The target is a pyridoxamine 5'-phosphate oxidase family protein from Bacillales.

Target sequence: MAKLPRELYGLFNGQDLHSKQHEAMMLLSVSKAGYPHTAMVSVGEVVAISDDTLRLALWPNSLTTGNITRTGKAMLVVFYNGKACYLTLDLQPLPELTDPKYPLKRFIAHLTELRVDTAKYADITSGVQIQLKNSEEVLIRWQETLEELLK

Starting minibinder sequence: SRLLSMYSPEVREIIKKYFVLVMREIEEAGNDPDSNQDPFDVMDEYAEEALEVARERGLNVSKRQILRGFYRLYYYFSKRGWDEEILRRIN

Here is the predicted structure of the unmutated complex.
């Protein structure tokens, strides 16, 4: 069974969101037409609850959520700490909350495979980096989103 | 449905009016939060406009309270499909 490396567990531990606010990663799913579909997610939408299980908060009507609901499968692509990490996930929906603060669908995700992709001829210098335009409001929403995700 | 019963009738109608605009903008973006418009940003923009109108009418409501109303409506319709006629009946 695949396990999250210490660095990735630390990235997704639901803490220190301010210091992680610039990190973004890609969530890949399979469309009805059989093509990969991508969406960006952040540390405010993904939390590890163990070294092999994560929870995700996604928009209920997104193409990504539709693909995941239909297939039960996704891949999380993370460029972090000089490494490209490809997390193969099996997902199921979590129960709906009564009167949630945020209108997001919650999933439990089981890590079935982890690949670390490196090359001898080159070093990875960065992944996707973002700059929040209103970091105070977003960080509050992220913290509250993770609190609901962990219920 | 009593999704908005915690709001005064005047605030409730402002929330409903601006929520129509939220849904229209999300639908124009192809109803795909993964692509061009983060629904949080759309809701934030219209909550600011709704707050200005509420303030002009002397109503006591915060932006966070307006956003909460939008979130309740969005979640409700995400399970049932968007229907402006049903919105009109919500209390």
């Amino acid at each position: 069974m695949a396990k999250l490396p210490r660095e990735l567990y630390g990235l997704f531990n639901g803490q220190d969101l301010h210091s992680k606010q610039h990190e973004a990663m890609m969530l890949l799913s399979v469309s009805k037409a059989g093509y990969p579909h991508t969406a960006m997610v952040s540390v405010g939408e993904v939390v590890a609850i163990s070294d092999d299980t994560l929870r995700l908060a996604l928009w209920p009507n997104s193409l990504t959520t539709g693909n995941i609901t239909r297939t039960g499968k996704a891949m999380l692509v993370v460029f972090y700490n000089g490494k490209a990490c490809y997390l193969t996930l099996d997902l199921q929906p979590l129960p709906e909350l009564t009167d949630p603060k945020y209108p997001l669908k919650r999933f439990i995700a089981h890590l079935t495979e982890l690949r670390v992709d490196t090359a001898k001829y080159a070093d990875i210098t960065s992944g996707v980096q973002i700059q929040l335009k209103n970091s105070e409001e977003v960080l509050i929403r992220w913290q509250e989103t993770l609190e609901e995700l962990l219920k | 449905s009593r999704l908005l019963s915690m709001y005064s009738p005047e605030v409730r109608e402002i929330i409903k009016k601006y929520f129509v605009l939220v849904m229209r903008e999300i639908e124009e973006a192809g109803n795909d939060p993964d692509s061009n418009q983060d629904p949080f940003d759309v809701m934030d923009e219209y909550a600011e406009e709704a707050l200005e109108v509420a303030r002009e009418r002397g109503l006591n409501v915060s932006k966070r309270q307006i956003l909460r109303g939008f979130y309740r409506l969005y979640y409700y319709f995400s399970k049932r499909g968007w229907d402006e006629e049903i919105l009109r009946r919500i209390n």

All structures and binding effects here are computed, not measured.

## Step 1: F40→M

The binder's F40, in helix 2, packs against target W59, Y102, L104 and R141. Is predicted binding increased, decreased or unchanged by F40→M?

Result: Greatly decreased. No reliable pose emerges, so the new contacts are unknown. Flexible methionine may be a poor substitute for a broad, flat ring. The starting design remains the running best.

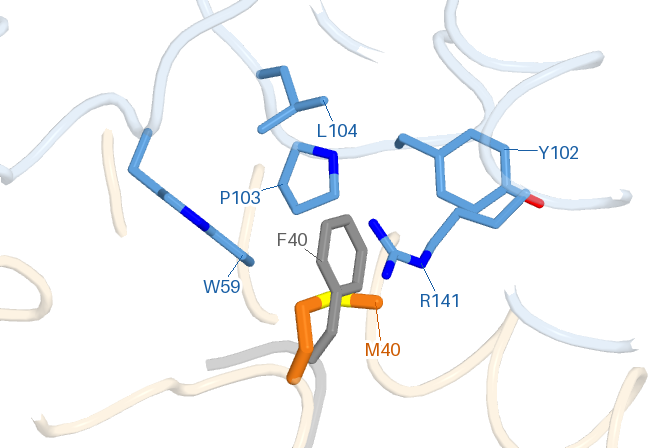
F40→M, with the old side chain gray, the new one orange, and target W59, Y102, P103, L104 and R141 blue. Each close-up shows one of several predicted models, with close polar atoms joined by dashes; a bond that most other predictions lack is treated as absent in the text.

## Step 2: D34→K/R72→H

Binder loop residue D34 hydrogen-bonds to target H37 and T64 and touches A39. R72, in binder helix 3, forms a salt bridge with target D99. Is this variant expected to keep, gain or lose binding?

Result: Expected to lose binding, so neither replacement stays. K34 only grazes target A39, and H72 has no stable partner. Either loss of polar contacts could be responsible.

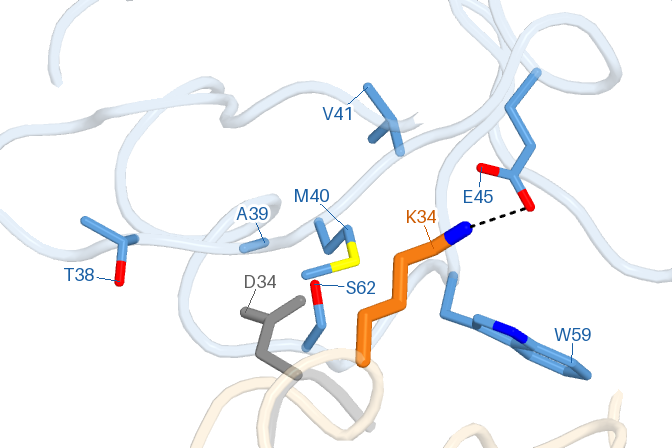
D34→K near target T38, A39, M40 and S62.

## Step 3: R72→Q

How would modelled binding shift if the binder's R72, the partner of target D99, became glutamine?

Result: It would likely weaken, so R72 stays. Q72 makes no lasting contact, and binder P33 leaves target W59. A shorter, neutral side chain cannot preserve the salt bridge, which probably explains the drop.

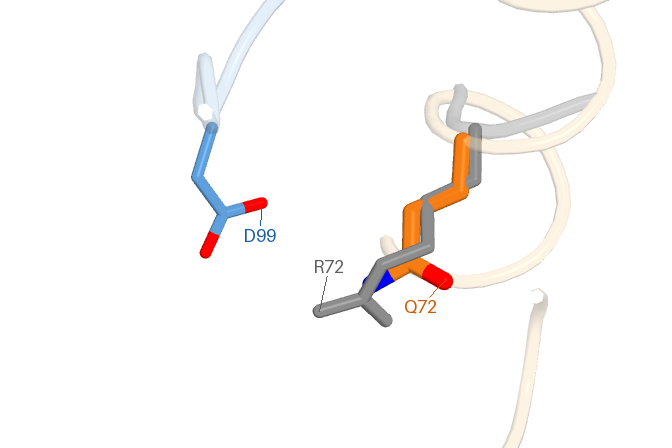
R72→Q beside target D99.

## Step 4: P39→M

P39, in binder helix 2, rests against target W59. Can P39→M be made without losing predicted binding?

Result: Yes, predicted binding improves, and M39 joins the running best. It still touches W59, while binder N36 gains packing against target E45 and hydrogen bonds to the backbone of A57 and W59. Replacing rigid proline may let this stretch settle closer.

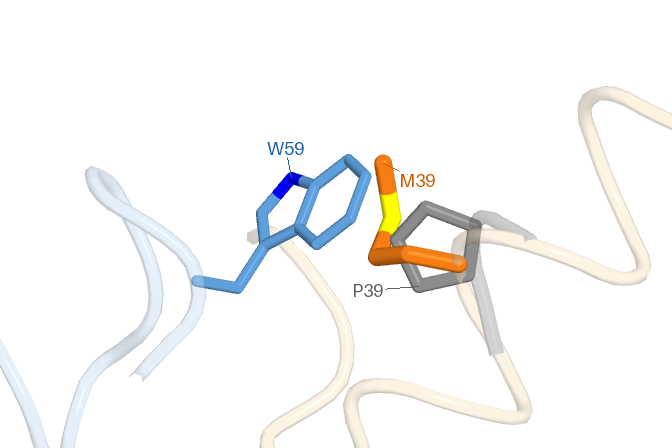
P39→M beside target W59.

## Step 5: Q37→E

Q37, in binder helix 2, hydrogen-bonds to target R141. Which word fits predicted binding after Q37→E: stronger or weaker?

Result: Stronger, and E37 is carried forward. It forms a salt bridge with target R141 and a hydrogen bond to W142. These gains apparently outweigh the nearby negative charge of target E45.

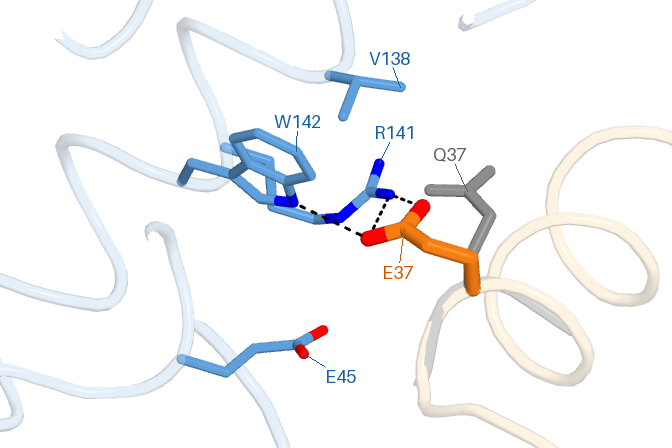
Q37→E among target E45, V138, R141 and W142.

## Step 6: R72→E

The binder's R72 pairs with target D99. Does R72→E leave computed binding increased, decreased or unchanged?

Result: Sharply decreased, so R72 stays. E72 finds no steady partner, and binder R68 loses its hydrogen bond to the D99 backbone. Reversing the charge probably turns attraction into repulsion.

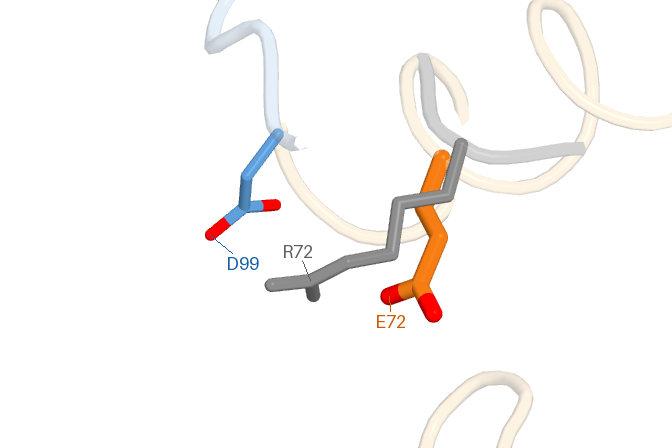
R72→E beside target D99.

## Step 7: F40→Q

The binder's F40 now lies against target W59, Y102, P103, L104 and R141. Is F40→Q expected to keep, gain or lose binding?

Result: Expected to lose a great deal, so F40 stays. Q40 retains only R141, and the preceding binder loop loses contacts with target M40 and S62. A polar amide seems ill suited to this largely hydrophobic pocket.

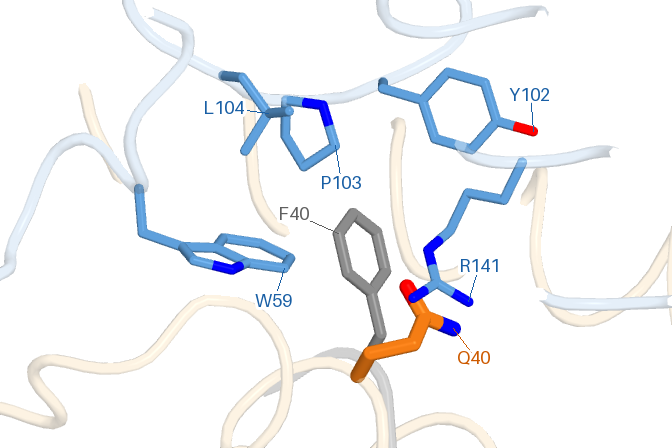
F40→Q among target W59, Y102, P103, L104 and R141.

## Step 8: F40→E/Y71→F

The binder's F40 fills that pocket, while Y71, in helix 3, touches target Y102 and P103. How would modelled binding shift with F40→E/Y71→F?

Result: It would likely weaken severely, and neither replacement is kept. The complex cannot be placed with confidence. Burying a charge at position 40 is a plausible cause, though the effect of Y71→F is not separated out.

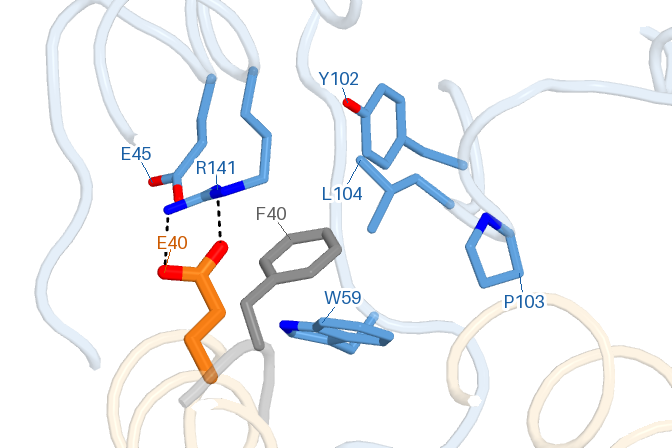
F40→E with target E45, W59, Y102, L104 and R141.

## Step 9: N31→G/E37→Q

Binder loop residue N31 brushes target N61, S62 and L63. Binder E37 bonds with target R141 and W142, close to E45. Is predicted binding stronger or weaker with N31→G/E37→Q?

Result: Neither; about equal, so the running best stands. G31 has no steady contact, and Q37 keeps just a hydrogen bond to R141. The binder loop trades contacts with target M40 and L63 for H37 and A39. That might offset undoing step 5, but the paired replacements leave this uncertain.

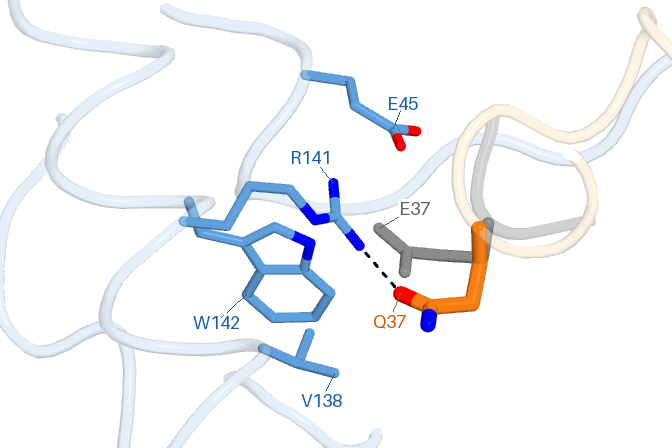
E37→Q among target E45, V138, R141 and W142.

## Step 10: N31→P/M43→F

The binder's N31 skims the target's N61–L63 stretch, and M43, in binder helix 2, touches target W59. Can N31→P/M43→F be made without losing predicted binding?

Result: Yes, predicted binding improves, and both enter the running best. F43 packs against W59, P31 makes no stable contact, and the loop trades partners as in step 9. Aromatic packing or a stiffer loop could help, but neither replacement can be credited alone.

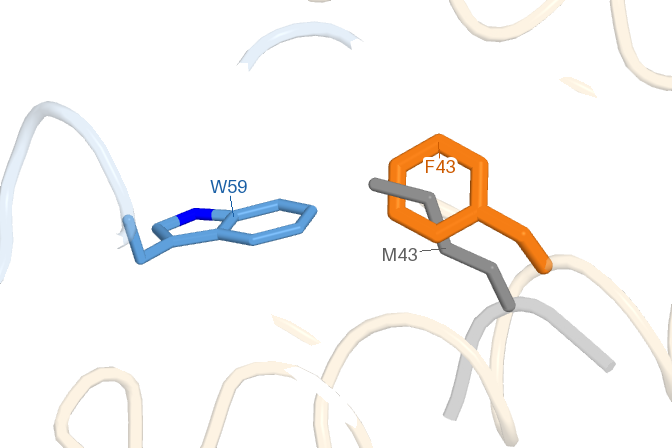
M43→F beside target W59.

## Step 11: Y71→M

The binder's Y71 leans on target Y102 and P103. Is computed binding increased, decreased or unchanged by Y71→M?

Result: Essentially unchanged, and Y71 stays. M71 touches target K101 and P103, while binder Y75 gains a hydrogen bond to the backbone of target L97. Nonpolar bulk without a ring seems sufficient here.

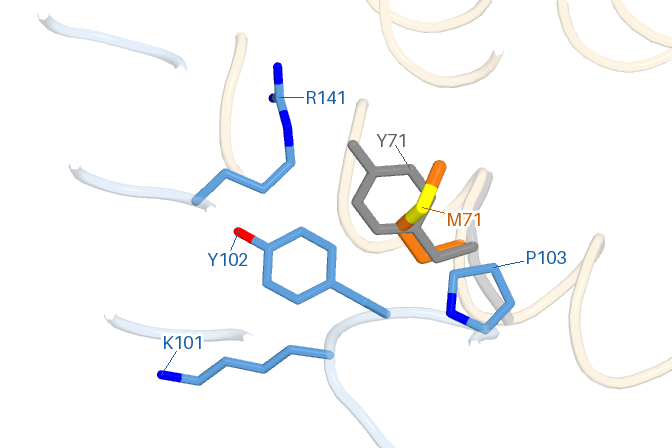
Y71→M near target K101, Y102, P103 and R141.

## Step 12: F43→V/R72→E

The binder's F43 contacts target W59, and its R72 pairs with target D99. Is this variant expected to keep, gain or lose binding?

Result: Expected to lose heavily, so both replacements are dropped. V43 scarcely reaches W59, and E72 has no steady contact. Despite some new contacts elsewhere, binder helix 3 loses its links to target K101, Y102 and E144. R72→E was very costly alone, so valine's share is unclear.

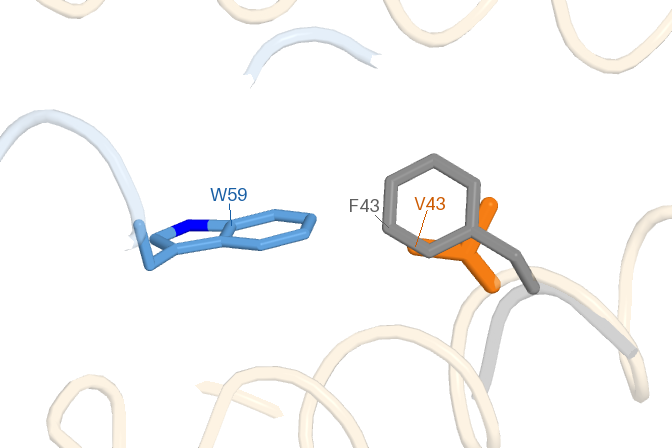
F43→V beside target W59.

## Step 13: Y74→V

Y74, in binder helix 3, hydrogen-bonds to target W59 and packs against W59, P60 and P103. How would modelled binding shift with Y74→V?

Result: It would probably not shift, and Y74 stays. V74 still touches W59 and P103, and binder D34 gains a hydrogen bond to target S62. The ring and hydroxyl appear dispensable when some hydrophobic contact remains.

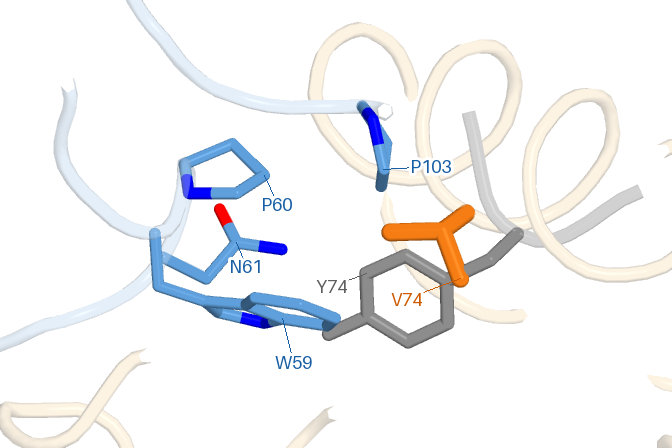
Y74→V near target W59, P60, N61 and P103.

## Step 14: P33→A/M39→P

Binder loop residue P33 touches target S62, and binder M39 touches target W59. Can P33→A/M39→P be made without losing predicted binding?

Result: No, predicted binding falls steeply, and neither is kept. A33 loses steady contact, though P39 still meets W59. Binder N36, E37 and F40 lose packing against target L58, V138 and P103, respectively. Proline may unseat helix 2, consistent with step 4, but P33→A could also contribute.

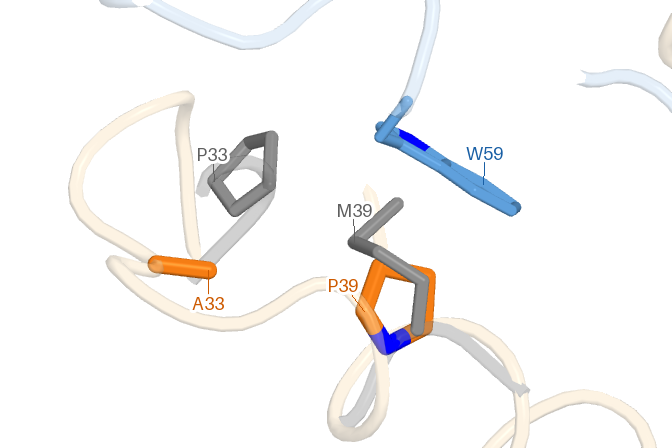
P33→A/M39→P near target W59, with the old binder laid onto the new pose.

## Step 15: N36→Q

N36, in binder helix 2, packs against target E45 and L58 and hydrogen-bonds to E45 and the backbone of A57 and W59. Is predicted binding stronger or weaker with N36→Q?

Result: Neither; about equal, so N36 stays. Q36 keeps the hydrogen bonds to E45 and A57 and packs against E45 and W59. The longer amide apparently does much the same job.

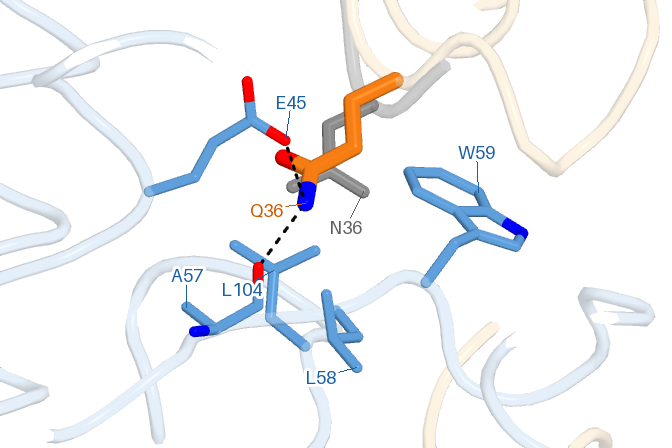
N36→Q among target E45, A57, L58, W59 and L104.

## What this target wants

The overall best carries N31→P/Q37→E/P39→M/M43→F. It is predicted to bind far better than the starting design, with a confidently modelled interface.

Final sequence: SRLLSMYSPEVREIIKKYFVLVMREIEEAGPDPDSNEDMFDVFDEYAEEALEVARERGLNVSKRQILRGFYRLYYYFSKRGWDEEILRRIN

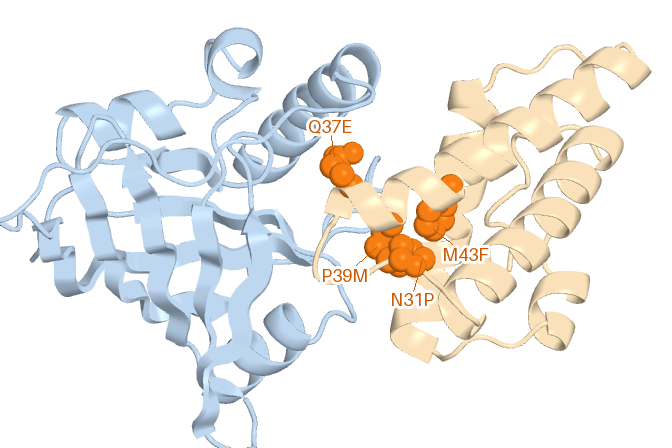
The final complex, with the target pale blue, the binder pale orange and side chains that differ from the start as orange spheres.

The predictions favor hydrophobic packing around target W59 and Y102–L104. Binder F40 is central, supported by methionine at 39 and a large nonpolar residue at 43, where phenylalanine arrived together with P31. Binder positions 71 and 74 are more forgiving, accepting methionine and valine, respectively.

Around this core, they favor complementary polar groups: binder R72 for target D99, and binder E37 for target R141 and W142, although its advantage may depend on the neighboring loop. Either amide suits binder position 36. Binder D34 hydrogen-bonds to target H37 and T64, but was never replaced alone.

The predictions argue against giving up the binder's ring at 40, restoring proline at 39, or removing the positive charge at 72, above all by making it negative.